Q: The target is an archaeal HEPN domain-containing protein, with this sequence: MRLNVAPDNEKAKALVTIAKITLERLHESNVKKYPSNALIDYYDSIHKFLDAITCIEGIKIRGDGAHQQLIEYVCTEHLSDKEKIFLQDMREYRNRIYYEGFIIDFEYITSNSAYIEKIIKILTTTIERKIKGQNEKID

The starting minibinder is: SNKRYIKYLRQLRSNLKKYRSDGDGDDEDLSELMSAAKQDAYEFLRRAGDSDDEEFKQTVRELLEFLS

Here is the predicted structure of the unmutated complex.
């Protein structure tokens, strides 16, 4: 369920910093040995970037399927159907790792890492632009 | 490298300190952020113990003290 709340740029900044720390650790990790951990780190970082966007916009998404609805909302507003489908699949893989013991192939990571990094760049650029635009209004 | 980690960990501590001080978020949102930060900080605890980099070790210590 989508709710209107007060915009929260400071929460967004904290979420972005946490996600960047996770990504820095991922980029130094042995992905070939632990591809499931790499998927989880990528998805959890993206999820924090999606949360940061909704924090800046004053939107809170709650209830059953909140992760799915967050992807739907942000991709509709800031990305495209291609990213939406990809991130929903990524969410499904992450859930299968956690709840079903699914082991993702290292080839999934190598085949998709460039596209995942592109999505991350778009999201971080969007967040930076939104915060900068608000600072210019205040200043 | 430890230089980037030092930067990001200090930034995280600063962000969380400001967020708590401003008092605009609810307690549940703050608790979620603090828990996420703790998860990251504990992953650096072993690395700090193995490091000769005193600035890095101090940075991790300061974050953990803030989060405690």
């Amino acid at each position: 369920m989508r709710l209107n709340v007060a915009p929260d740029n400071e929460k967004a900044k904290a979420l972005v910093t946490i996600a960047k720390i996770t990504l820095e650790r991922l980029h130094e990790s042995n992905v070939k040995k632990y591809p499931s951990n790499a998927l989880i780190d990528y998805y959890d970082s993206i999820h924090k970037f999606l949360d940061a966007i909704t924090c800046i916009e004053g939107i809170k998404i709650r209830g059953d399927g909140a992760h799915q609805q967050l992807i739907e909302y942000v991709c509709t507003e800031h990305l495209s159907d291609k990213e939406k489908i990809f991130l929903q699949d990524m969410r499904e893989y992450r859930n299968r790792i956690y709840y079903e013991g699914f082991i993702i192939d290292f080839e999934y990571i190598t085949s998709n890492s460039a596209y995942i990094e592109k999505i991350i760049k778009i999201l971080t650029t969007t967040i930076e632009r939104k915060i900068k635009g608000q600072n210019e209004k205040i200043d | 490298s430890n230089k980037r980690y030092i930067k990001y960990l200090r930034q995280l501590r600063s962000n969380l300190k400001k967020y708590r001080s401003d008092g605009d978020g609810d307690d549940e949102d703050l608790s979620e952020l603090m828990s996420a930060a703790k998860q990251d900080a504990y992953e650096f605890l072993r690395r700090a113990g193995d490091s000769d980099d005193e600035e890095f070790k101090q940075t991790v210590r300061e974050l953990l003290e803030f989060l405690s």

A: All structures here are models, and every effect comes from comparing predicted interfaces rather than from measurement.

Q: Round 1 puts glutamate in place of Tyr5, in the binder's first helix, and histidine in place of Leu33, in its second. What happens?

A: Predicted binding is reduced. Neither this variant nor its parent, the starting design, can be placed reliably on the target, so no contact explains the result, and neither mutation can be singled out.

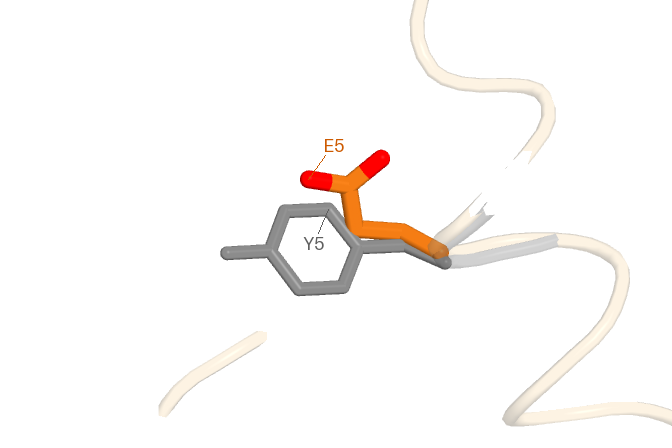
Glutamate in place of Tyr5, with the old binder overlaid on the new pose and no target residue near enough to draw; close-ups show old side chains gray, new ones orange and target residues blue. These views use one predicted model apiece and draw its polar contacts as dashes; the text counts only contacts that most of the models share.

Q: What does round 2 do, with tyrosine in place of Arg4 in the first helix?

A: It is computed to be unfavorable. A flexible, positively charged side chain becomes a neutral ring, but with both poses uncertain, the loss cannot be traced to a contact.

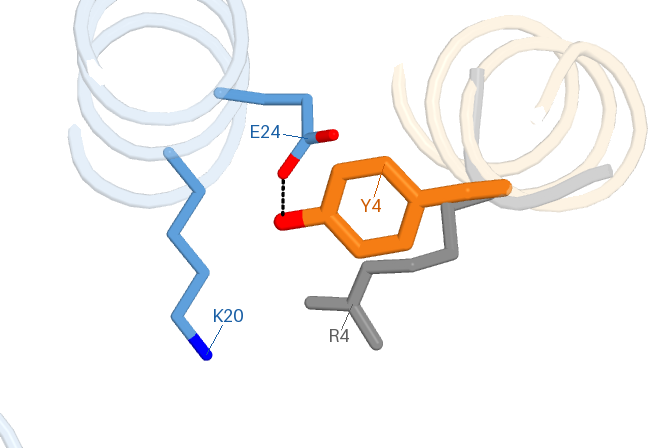
Tyrosine in place of Arg4, with the target's Lys20 and Glu24.

Q: Round 3 has phenylalanine in place of Tyr19, further along that helix.

A: This is predicted to impair binding. Only a hydroxyl group is removed, and without a dependable pose its role is unknown.

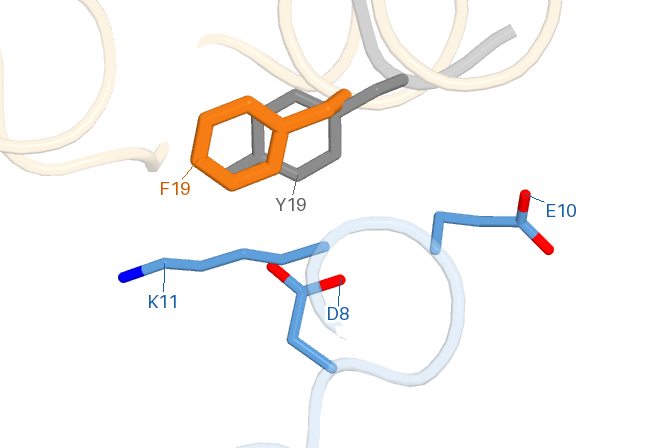
Phenylalanine in place of Tyr19, with the target's Asp8, Glu10 and Lys11.

Q: And round 4, with isoleucine in place of Leu12 in the first helix and glycine in place of Ala37 in the second?

A: The pair is computed to be unfavorable. Both new residues generally suit helices less well than the old ones, which may matter, but the binder's position remains unresolved.

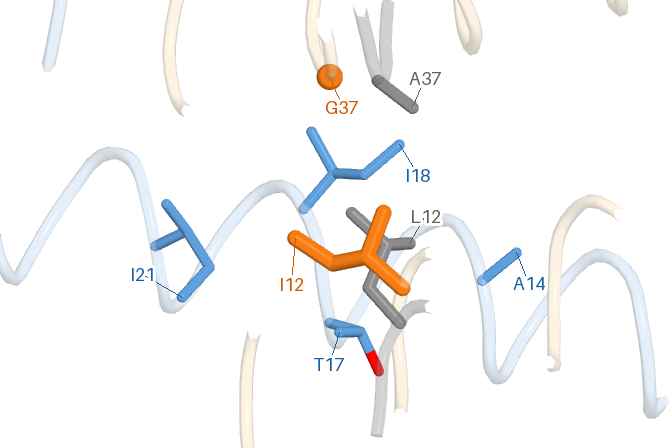
Isoleucine in place of Leu12 and glycine in place of Ala37, with the target's Ala14, Thr17, Ile18 and Ile21.

Q: Round 5 puts alanine in place of Arg47, in the second helix.

A: Predicted binding is reduced. A long, charged side chain shrinks to a methyl group, though neither model is certain enough to show a lost partner.

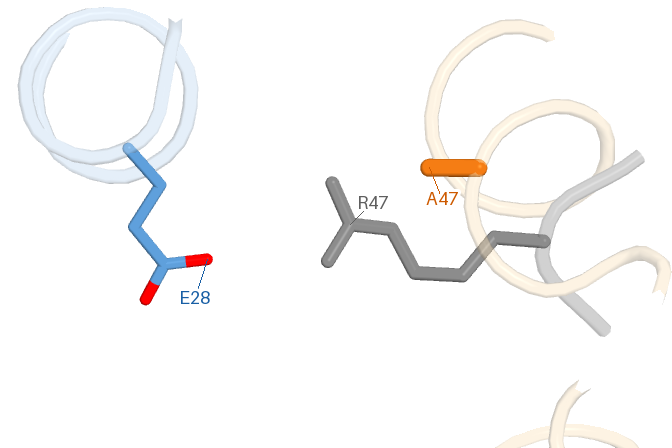
Alanine in place of Arg47, with the target's Glu28.

Q: How does round 6 fare, with glycine in place of both Leu12 and the second helix's Asp40?

A: Together they are predicted to impair binding. Glycine offers no side chain and could loosen both helices, but there are no trustworthy contacts to check that against.

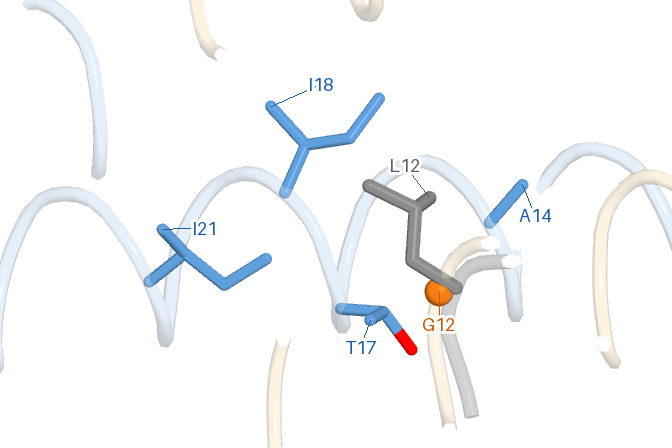
Glycine in place of Leu12, with the target's Ala14, Thr17, Ile18 and Ile21.

Q: Round 7 takes glutamate in place of Tyr5 on its own.

A: That is computed to be unfavorable. Trading this aromatic ring for an acid is thus costly even without the histidine of round 1, although the uncertain poses don't reveal why.

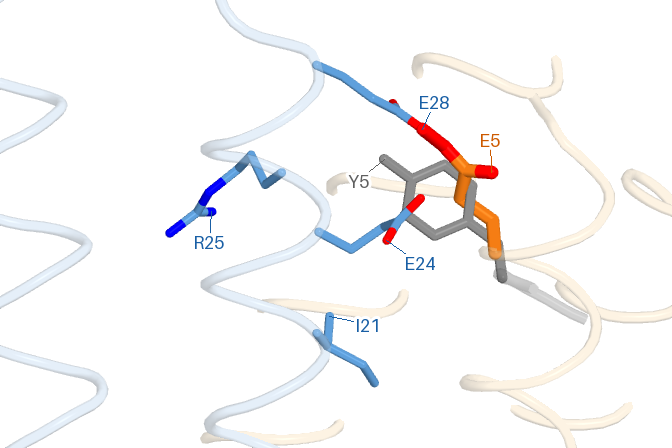
Glutamate in place of Tyr5, with the target's Ile21, Glu24, Arg25 and Glu28.

Q: What if round 8 combines glutamate in place of Tyr5 with valine in place of Arg47?

A: Predicted binding is reduced, and the binder still has no settled position. Since the glutamate is unfavorable alone, this says little about the valine.

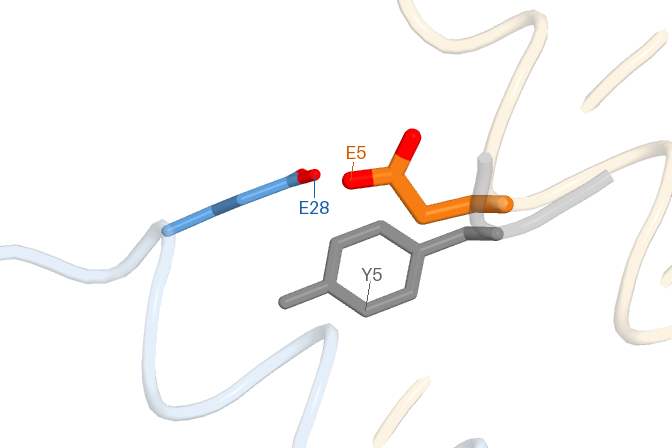
Glutamate in place of Tyr5, with the old binder overlaid on the new pose and the target's Glu28 drawn.

Q: Round 9 has isoleucine in place of Leu12 alone.

A: The mutation is predicted to impair binding. Isoleucine is as large and hydrophobic as leucine but branches nearer the backbone, so shape or helix preference may count here. No reliable contacts are available to tell.

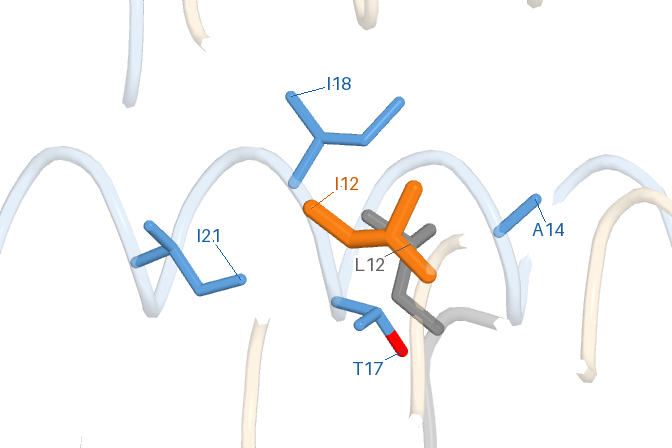
Isoleucine in place of Leu12, with the target's Ala14, Thr17, Ile18 and Ile21.

Q: Round 10 puts leucine in place of Tyr8, in the first helix. What follows?

A: Predicted binding is greatly improved. The binder now takes a well-defined position, with Leu8 resting against the target's Lys20 and Ile21. A compact aliphatic side chain suits an isoleucine and the hydrocarbon stem of a lysine, and the bulkier tyrosine may have fitted poorly, though its own contacts are unknown. This variant becomes the parent.

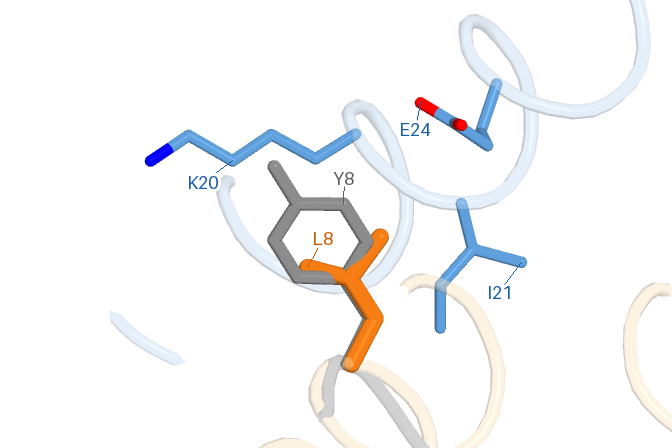
Leucine in place of Tyr8, with the target's Lys20, Ile21 and Glu24.

Q: What about valine in place of the binder's Leu33, in round 11?

A: It is computed to be favorable. Leu33 lies against the target's Lys11, Ala14 and Leu15, whereas valine reaches only Lys11. Lost contacts don't explain a gain, though a shorter side chain might let the second helix sit more comfortably. Val33 joins Leu8 in the parent.

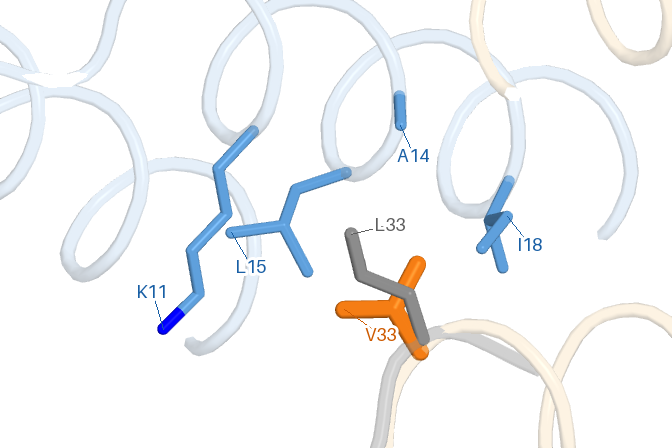
Valine in place of Leu33, with the target's Lys11, Ala14, Leu15 and Ile18.

Q: Round 12 puts phenylalanine in place of the binder's Arg47.

A: Predicted binding is reduced. Arg47 forms a salt bridge with the target's Glu28, which the ring only grazes, so a charge pair seems to be given up for little return. The binder's Tyr5 also loses a hydrogen bond to the backbone of the target's Arg25, and its Asp29 no longer nestles against the target's Lys11. The parent keeps its arginine.

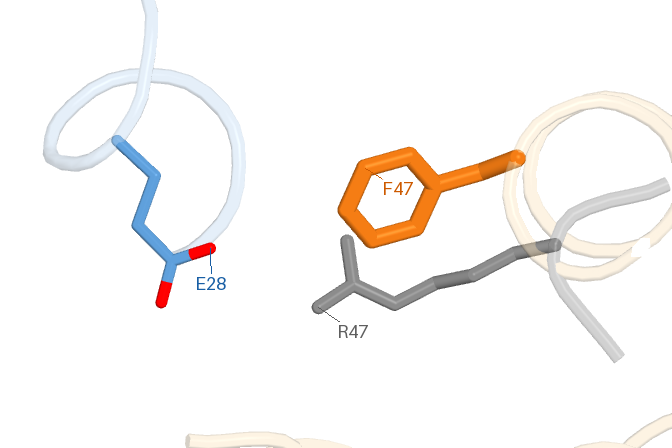
Phenylalanine in place of Arg47, with the target's Glu28.

Q: Round 13 pairs phenylalanine in place of Arg47 with leucine in place of Phe44, a helical turn away.

A: The combination is predicted to improve binding. Phe44 meets the target's Ile21, while Leu44 meets both Ile21 and Arg25. Phe47 still forfeits the salt bridge, but now lies against the target's Arg25, Glu28 and Ser29. Along the same helix, the binder's Ala37 gains contact with the target's Ile18, and its Asp40 with Ile18 and Ile21.

There are costs: the binder's Tyr5 loses its hydrogen bond to the Arg25 backbone, its Lys18 draws back from the target's Glu10, and its Asp26 loses a salt bridge to the target's Lys60.

The leucine is the only difference from round 12, and plausibly makes room for the helix and the new ring to settle in. It is not tested alone, so whether Phe47 adds anything stays open. Both mutations pass into the parent.

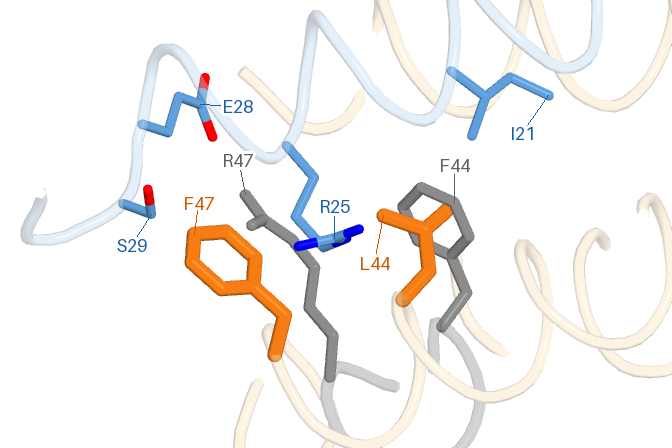
Leucine in place of Phe44 and phenylalanine in place of Arg47, with the old binder overlaid on the new pose and the target's Ile21, Arg25, Glu28 and Ser29 drawn.

Q: Round 14 has arginine in place of Lys18, in the binder's first helix.

A: Predicted binding is essentially unchanged. The lysine only brushes the target's Glu10, while arginine lies against it and forms a salt bridge. The binder's Asp26 also regains its bridge to the target's Lys60, and its Asp29 moves against the target's Lys11. These additions bring no clear gain, perhaps because water competes well for surface charges. The parent keeps Lys18.

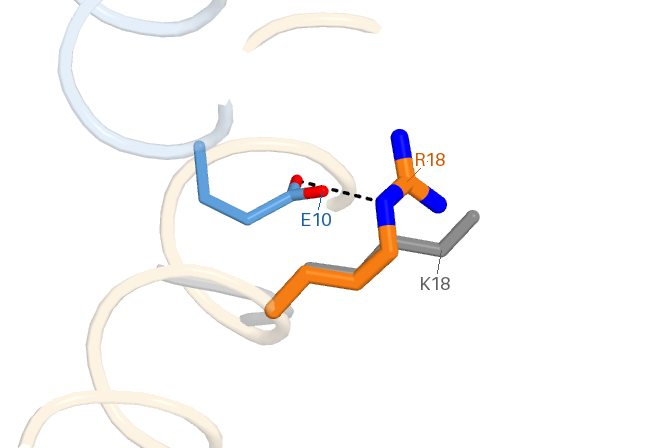
Arginine in place of Lys18, with the target's Glu10.

Q: What does alanine in place of the binder's Leu12 do in round 15?

A: It is computed to be strongly unfavorable. Leu12 spans the target's Thr17, Ile18 and Ile21, but alanine keeps only Thr17, probably leaving a gap over the two isoleucines. The binder's Ala36 also leaves the target's Ile18, and its Tyr5 loses its snug contact with the target's Arg25 and its hydrogen bond to Glu28.

New contacts fail to compensate: the binder's Leu16 meets the target's Ala14, its Asp40 forms a salt bridge with the target's Arg25, and its Tyr5 hydrogen-bonds to that arginine's backbone. Leu12 stays.

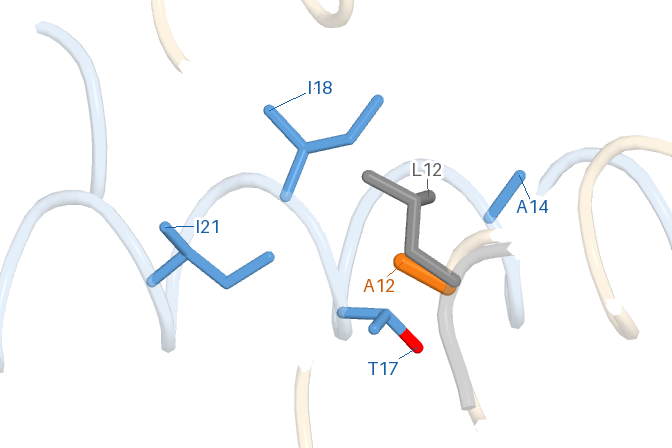
Alanine in place of Leu12, with the target's Ala14, Thr17, Ile18 and Ile21.

Q: Round 16 puts glutamate in place of Lys7, in the binder's first helix.

A: Predicted binding is about the same. Neither side chain has a lasting contact with the target, which is probably why reversing the charge matters so little. The binder's Lys18 moves closer to the target's Glu10, to no evident benefit, and the parent is retained.

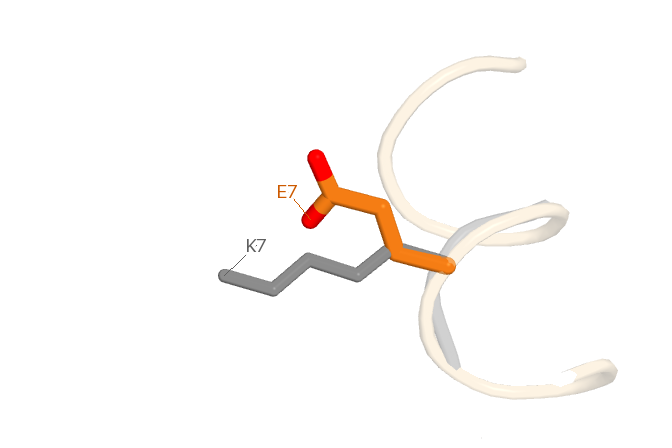
Glutamate in place of Lys7, with no target residue near enough to draw.

Q: Which design comes out best overall?

A: The one from round 13, which carries Leu8, Val33, Leu44 and Phe47. Its pose is well defined, and its predicted binding is greatly improved over the start. Its sequence is: SNKRYIKLLRQLRSNLKKYRSDGDGDDEDLSEVMSAAKQDAYELLRFAGDSDDEEFKQTVRELLEFLS

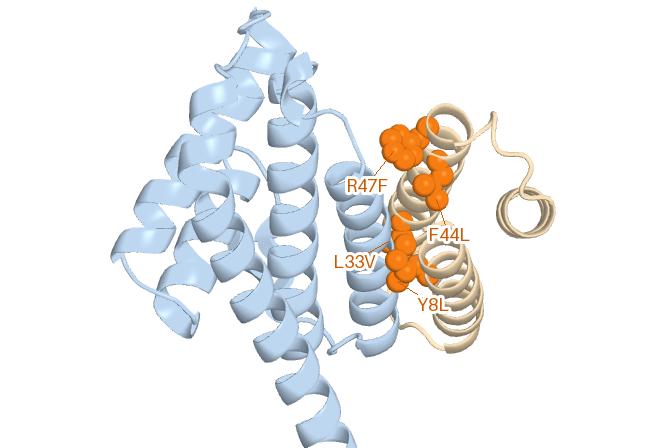
The whole final complex, with the target pale blue, the binder pale orange and the side chains that differ from the start as orange spheres.

Q: What does this target want from a binder?

A: The predictions favor well-fitted aliphatic side chains over the target's helical patch around Ile18 and Ile21. The binder's Leu8, Leu12 and Leu44 converge on Ile21, while its Leu12, Ala36 and Ala37 cover Ile18. Bigger is not always better, since valine is preferred to leucine at binder position 33, and leucine to an aromatic ring at position 8 and, alongside Phe47, at 44.

Around the target's Glu24, Arg25 and Glu28, the models favor side chains offering both surface and polar groups. The binder's Arg4 forms a salt bridge with Glu24, and its Tyr5 lies across all three, hydrogen-bonding to Glu28 and the Glu24 backbone. At the other end, the binder's Tyr19 rests on the target's Glu10 and Lys11, and its Asp29 pairs with the target's Lys11 and Lys60. Asp29 is never varied, and the mutations at positions 4, 5 and 19 are judged only on uncertain poses, so these preferences are more tentative.

The predictions argue most strongly against shrinking Leu12 or keeping tyrosine at position 8. They also disfavor an acid at position 5, and phenylalanine at 47 while Phe44 remains. An extra salt bridge to the target's Glu10 is expected to add little, so the fit over the isoleucines comes first.